# Designing a minibinder for a Sandarakinorhabdus limnophila protein

The target is a substrate-binding domain-containing protein from Sandarakinorhabdus limnophila.

Target sequence: MDAERVIARERLGLVGPPGLLHRPLRFPQDLTNLPVLLPAKGLDIRTGFDQLLDQAGIQPIILAEVDDMAMLRLLARSSDALTLVPPIVVKDELAAGTLVEVFTIPGLTEEFHAITQRRRFPNPLLRELLEG

Starting binder: GLVRVRFILVYEDGDEEFVETYDARINPERLNLPNVASAVFREAADDDDDDDDLPPKGVYIEVIEEQ

Folding the sequences together gives this model.
Amino acid sequence: MDAERVIARERLGLVGPPGLLHRPLRFPQDLTNLPVLLPAKGLDIRTGFDQLLDQAGIQPIILAEVDDMAMLRLLARSSDALTLVPPIVVKDELAAGTLVEVFTIPGLTEEFHAITQRRRFPNPLLRELLEG
Amino acid sequence: GLVRVRFILVYEDGDEEFVETYDARINPERLNLPNVASAVFREAADDDDDDDDLPPKGVYIEVIEEQ
Repeated sequence: MDAERVIARERLGLVGPPGLLHRPLRFPQDLTNLPVLLPAKGLDIRTGFDQLLDQAGIQPIILAEVDDMAMLRLLARSSDALTLVPPIVVKDELAAGTLVEVFTIPGLTEEFHAITQRRRFPNPLLRELLEG
Repeated sequence: GLVRVRFILVYEDGDEEFVETYDARINPERLNLPNVASAVFREAADDDDDDDDLPPKGVYIEVIEEQ
């Protein structure tokens, strides 16, 4: 596995639609009873996030858990919730202003690798079926 | 609580059908499942990645029991 070859490190942040919060987020206490979208349990970024909240006794309202960054991005675009995600995943939404980053979580990072699964070359099964 | 949900995109290539699935654990009291399915369908239809030239024909939802 080429997971040891890191091509980028990105901080994790909380993003959401503009106007979701009426004041700057105080992390982690303001997450109590806020709706959130999270990476699935078992992912490193989820484990680190859970530790920070557990240490503070904070429990948000979890709307969804997903292990696919594209699905997480899709839910973030269509839900009134805060999403735990590297901002680069939603770069276009941040540039367009349809999402805003409300907090950058210090000390929690995602590593991007040369052979990421988010871009398996062109869904090989689908391509084979289309040519068939 | 959260339920495991499978979104099933259906594609048609001539006389054959095939599917692509996406799973998530979703709180159905907080997220409208038909709306999420519609968003999944729209995203698949608007993807300008070359490997997804064929748009999906439809989308379905399946609730899967947790083990």

All structures and binding outcomes here come from computation, and none has been measured.

## Step 1: F7K, A24R and R30Y

What happens when the binder takes F7K in its first strand, A24R in its second and R30Y in a loop?

Result: Predicted binding is greatly reduced, and the starting design remains the baseline. Originally, F7 rests against the target's M71, A24 against its V66, and R30 against its I61 and L63. The variant cannot be placed reliably, so its contacts are unknown. Putting charges against nonpolar side chains is a plausible cost, but no single swap can be blamed.

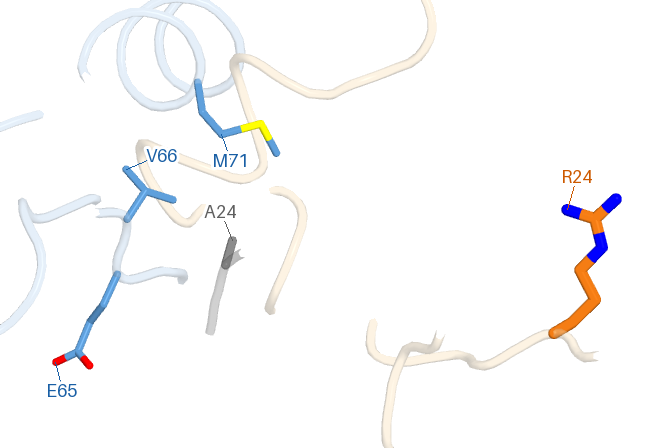
A24R, laid onto the earlier pose, is shown near target E65, V66 and M71, with the old side chain gray, the new one orange and target residues blue. Only one of the repeated predictions is pictured each time, with dashes for its possible hydrogen bonds; the text counts only contacts that most of the models share.

## Step 2: R30D

How does the binder fare with R30D alone in that loop?

Result: The modelled interaction gets much weaker, and the swap is discarded. Again no dependable pose emerges. Arginine has a long hydrocarbon stem that can lie along the target's I61 and L63, whereas aspartate carries its charge close to the backbone and probably suits that greasy patch poorly.

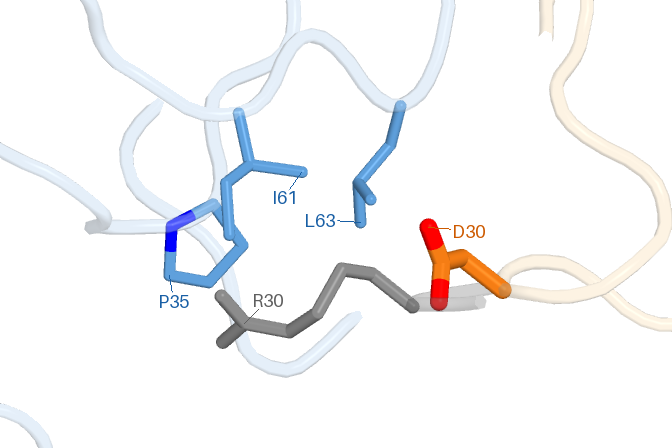
R30D is shown with target P35, I61 and L63.

## Step 3: D23Y

What does D23Y do in the binder's second strand?

Result: It is expected to enhance affinity, and it enters the baseline. D23 only grazes the target's D67, while Y23 forms a backbone-to-backbone hydrogen bond with it. Removing a negative charge beside an aspartate may let the strand settle closer.

The pose also shifts. Binder Y22 meets target M71, binder E43 leans on target R77, and binder D47 forms a salt bridge with target R73. Meanwhile, the binder's L2, V36 and A39 lose their contacts with the target's I62, L75 and L74, respectively.

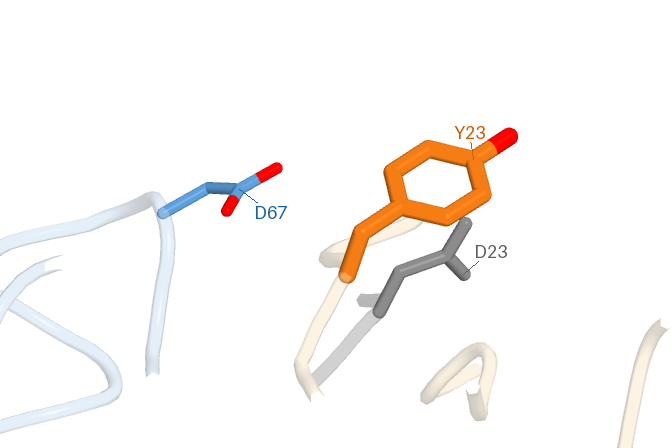
D23Y is shown with target D67.

## Step 4: L31M, A39S and A44L

What follows from L31M in the binder's loop, together with A39S and A44L in its helix?

Result: Predicted binding is improved, so all three are carried forward. M31 lies against target L63 as leucine did, and S39 is as marginal to target S78 as alanine was. The clearest change is at binder position 44, where alanine hardly reaches target L74 but leucine fits against both L74 and F121. That extra hydrophobic packing may help, though the swaps are not tested separately.

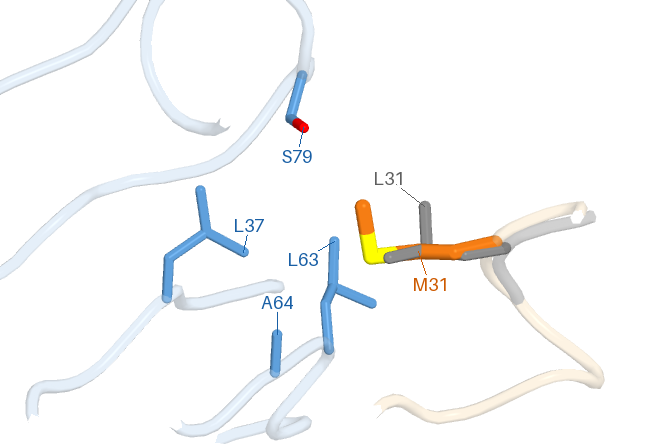
L31M is shown with target L37, L63, A64 and S79.

## Step 5: L9W

What is the effect of L9W in the binder's first strand?

Result: The modelled interaction gets weaker, and L9 stays. Leucine just brushes the target's M71, while tryptophan presses against M71 and L74. The pose moves, bringing binder F18 onto target F121. These added contacts do not explain the loss, although the bulky ring may push the binder out of a better fit.

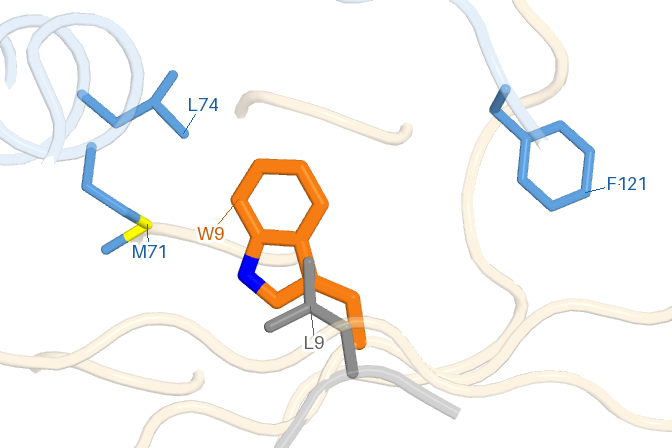
L9W is shown with target M71, L74 and F121.

## Step 6: F18W, E43Y and L44P

How does F18W in the binder's second strand combine with E43Y and L44P in its helix?

Result: The combination is expected to reduce affinity sharply and is set aside. W18 keeps phenylalanine's contact with target R120. However, Y43 scarcely reaches target R77, giving up glutamate's salt bridge to it and its packing with L74. P44 leaves target L74 and F121 for R73, and the pose shifts. Proline lacks the backbone hydrogen a helix relies on, so distortion may add to the lost contacts.

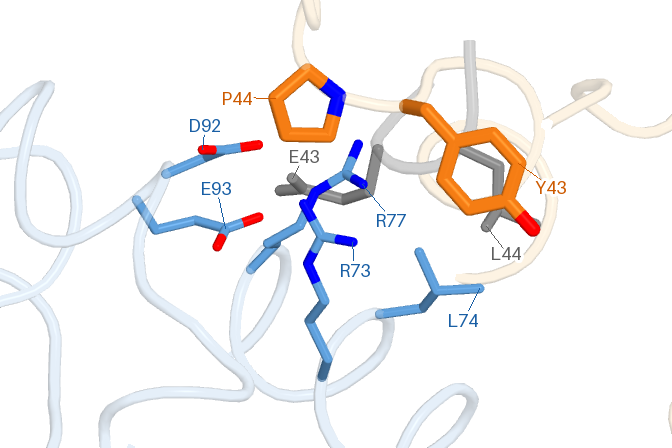
E43Y and L44P are shown with target R73, L74 and R77, with the old binder laid onto the new pose.

## Step 7: D49S

Does the binder's loop swap D49S make a difference?

Result: Predicted binding is essentially unchanged, and the baseline keeps D49. The aspartate only skims the target's R127, and serine has no lasting target contact. This charge seems too peripheral to contribute much.

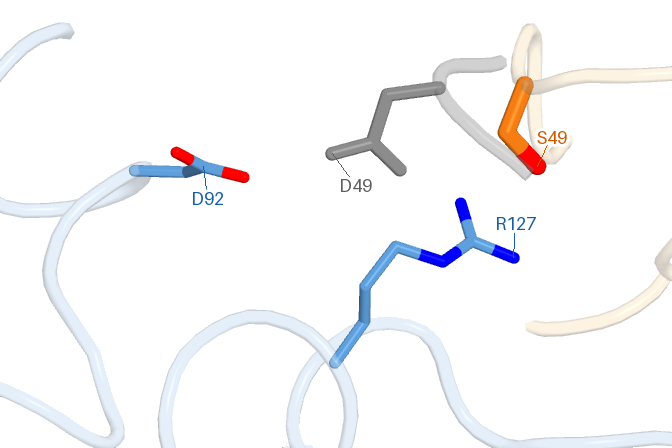
D49S is shown with target D92 and R127.

## Step 8: Y22H, Y23N and L44S

What if the binder's second strand takes Y22H and Y23N while its helix takes L44S?

Result: The modelled interaction stays about as strong, and none of the swaps is adopted. The pose shifts, but H22, like tyrosine, nestles against target D68 and M71, trading a hydrogen bond to R119 for one to D68. N23 preserves the backbone bond to target D67 and also rests against that residue.

S44 largely loses leucine's contact with target L74 and no longer reaches F121. Either that packing matters less than step 4 suggests, or the other swaps compensate.

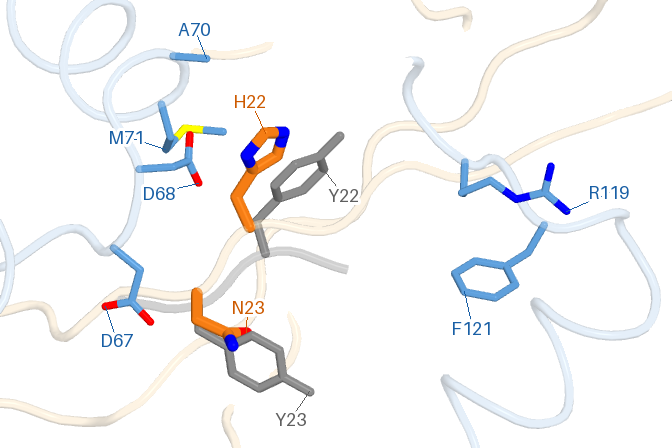
Y22H and Y23N are shown with target D67, D68, M71 and R119.

## Step 9: Y23H

How does Y23H behave by itself in the binder's second strand?

Result: No real change in affinity is expected, so Y23 remains. Histidine makes the same backbone hydrogen bond to target D67. Since tyrosine, asparagine and histidine all support this bond, the gain in step 3 probably owes more to removing aspartate than to adding a particular ring.

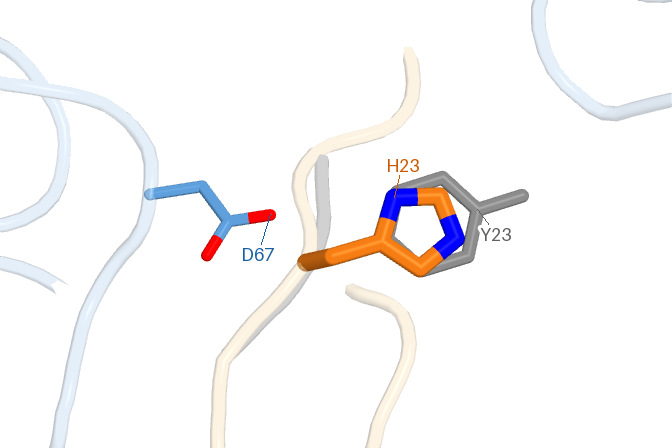
Y23H is shown with target D67.

## Step 10: S39T

What comes of S39T in the binder's helix?

Result: Predicted binding holds level, and the baseline retains serine. Both side chains sit at the fringe of the target's S78, and threonine's extra methyl group gains no clear contact.

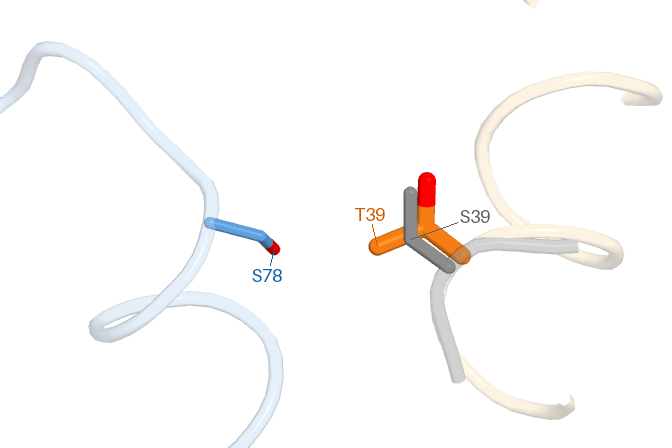
S39T is shown with target S78.

## Step 11: E43Q

What happens with E43Q in the same binder helix?

Result: The modelled interaction gets stronger, and Q43 joins the baseline. Glutamate lies against target L74 and R77 and forms a salt bridge with R77. Glutamine keeps that packing, replaces the salt bridge with a hydrogen bond, and adds a bond to the backbone of L74. Binder S39 also gains a hydrogen bond to target S78.

Unlike a charged glutamate, an amide can donate a hydrogen bond as well as accept one. This may explain why it suits a site offering both an arginine and a backbone carbonyl.

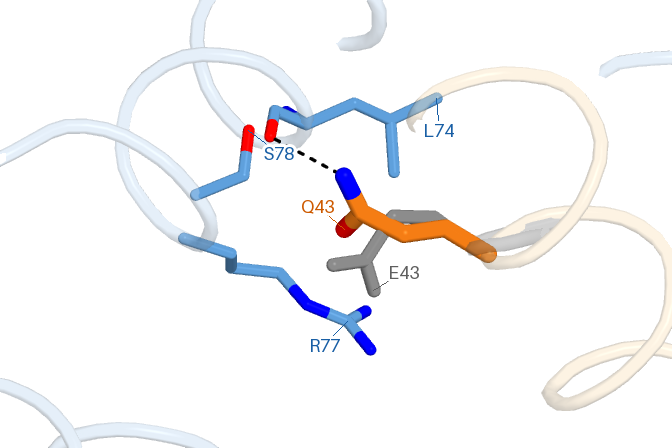
E43Q is shown with target L74, R77 and S78.

## Step 12: F18W

How does F18W fare alone in the binder's second strand?

Result: Expected affinity is about the same, and F18 stays. Phenylalanine leans on target R120, while tryptophan here makes no persistent contact, so that packing appears dispensable. This points toward the helix swaps as the cause of the loss in step 6, although the baseline has since changed.

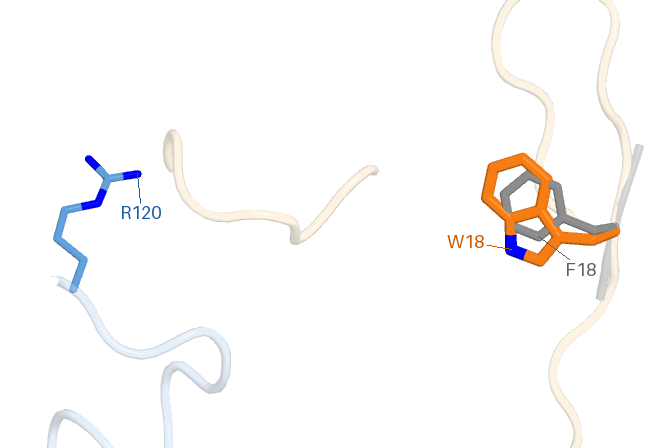
F18W is shown with target R120.

## Step 13: F7I, E20D and D52G

What do the binder's strand swaps F7I and E20D do alongside its loop swap D52G?

Result: Predicted binding is effectively unchanged, and the set is not kept. I7 covers target M71 as phenylalanine does, suggesting that a nonpolar side chain suffices. The shorter D20 loses glutamate's hydrogen bond to the backbone of target R120 and only grazes R119, R120 and F121. Neither residue at binder position 52 engages the target consistently.

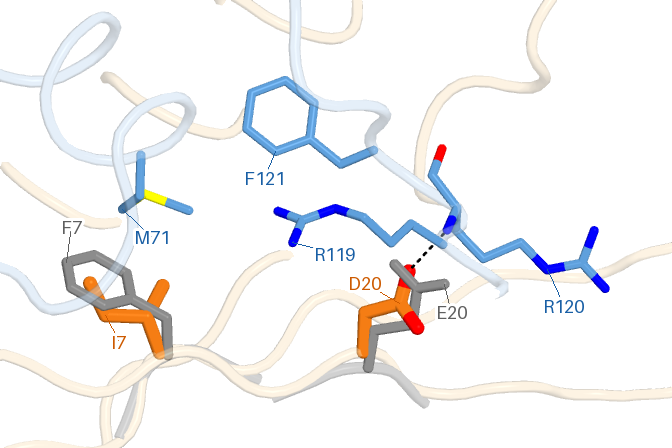
E20D and F7I are shown with target M71, R119, R120 and F121.

## Step 14: D47S

What is the effect of D47S in the binder's helix?

Result: The modelled interaction is neither clearly stronger nor weaker, leaving D47 in place. The aspartate's salt bridge, now with target R77, disappears, and serine supplies no replacement. Salt bridges exposed to water often contribute little, which may be the case here.

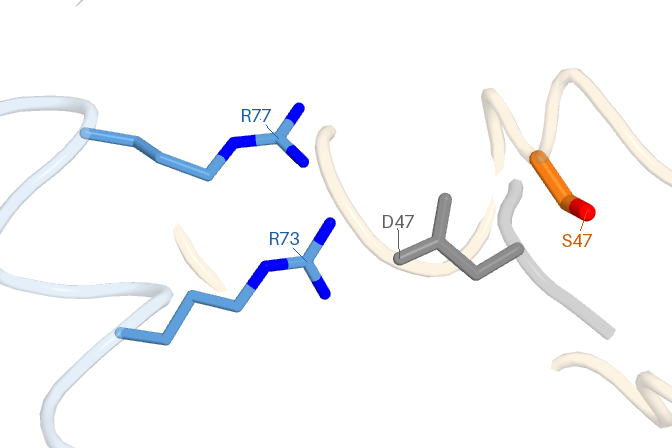
D47S is shown with target R73 and R77.

## Step 15: L2F, M31I and D52W

How does the binder respond to the loop swaps L2F, M31I and D52W?

Result: Together they are expected to reduce affinity, and the baseline stands. F2 keeps leucine's contact with target I62 but loses the one with E65. I31 still meets target L63, and W52 reaches target A70, where aspartate had no stable partner. The pose shifts, and binder D49 gains a salt bridge to target R73. Bulkier or branched side chains may disturb the fit, but the contacts identify no clear cause.

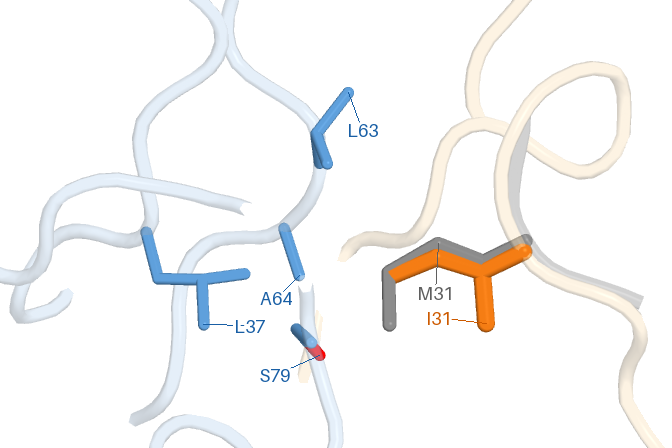
M31I is shown with target L37, L63, A64 and S79.

## Step 16: L9V

What does L9V do in the binder's first strand?

Result: Predicted binding is much the same, and leucine is retained. In this baseline L9 touches target F121, which the shorter valine does not steadily reach. Taken with step 5, this suggests that the position tolerates trimming better than added bulk.

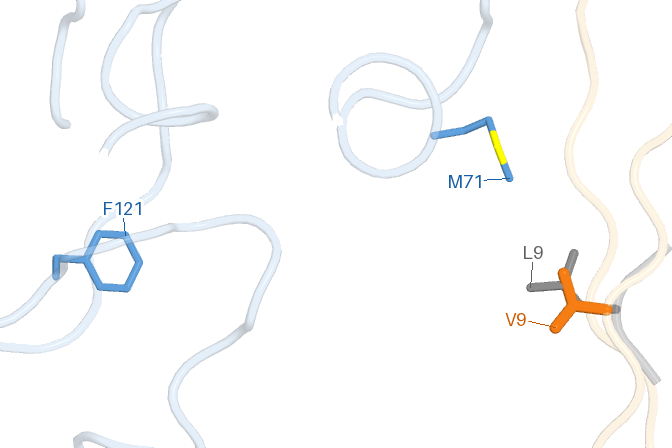
L9V is shown with target M71 and F121.

## The final design

The best design is the baseline from step 11, carrying D23Y, L31M, A39S, E43Q and A44L. Its predicted binding is far better than that of the starting binder, and its interface is modelled with confidence.

Final binder: GLVRVRFILVYEDGDEEFVETYYARINPERMNLPNVASSVFRQLADDDDDDDDLPPKGVYIEVIEEQ

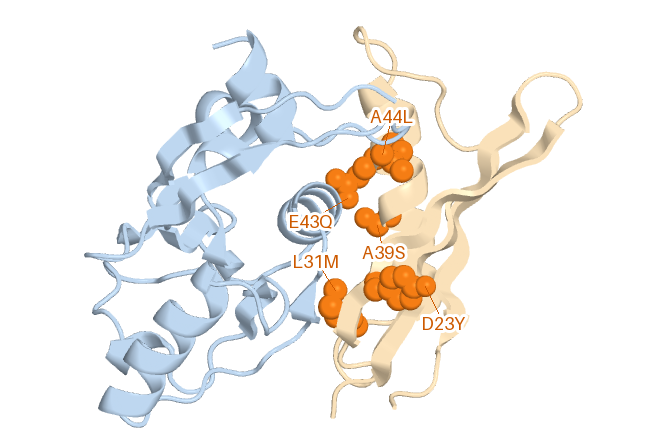
The final complex is shown with the target pale blue, the binder pale orange and side chains that differ from the start as orange spheres.

## What does this target want from a binder?

The predictions favor backbone pairing along the target's exposed strand and its flanking loops: binder Y23 bonds to target D67, binder R25 to target E65, and binder N27 to target L63. R25 adds a salt bridge to E65. Position 23 does better uncharged than as aspartate, with tyrosine and histidine performing alike.

Hydrophobic cover surrounds this pairing in the models. Binder F7, Y22 and V40 gather around target M71, binder A24 meets target V66, and binder M31 and the long side chain of R30 lie over target L63. In the binder's helix, the predictions favor an amide at position 43, bonding to target L74 and R77, with S39 bonding to target S78. Binder L44 covers target L74 and F121, though its individual value is uncertain.

The computed outcomes argue against aspartate at binder position 30 and tryptophan at position 9. Charges at 7 and 24, tyrosine at 30 or 43, proline at 44 and bulky rings at 2 and 52 are suspect, but appear only in combinations. Binder positions 18, 47 and 49 accept the single swaps tried with little predicted effect.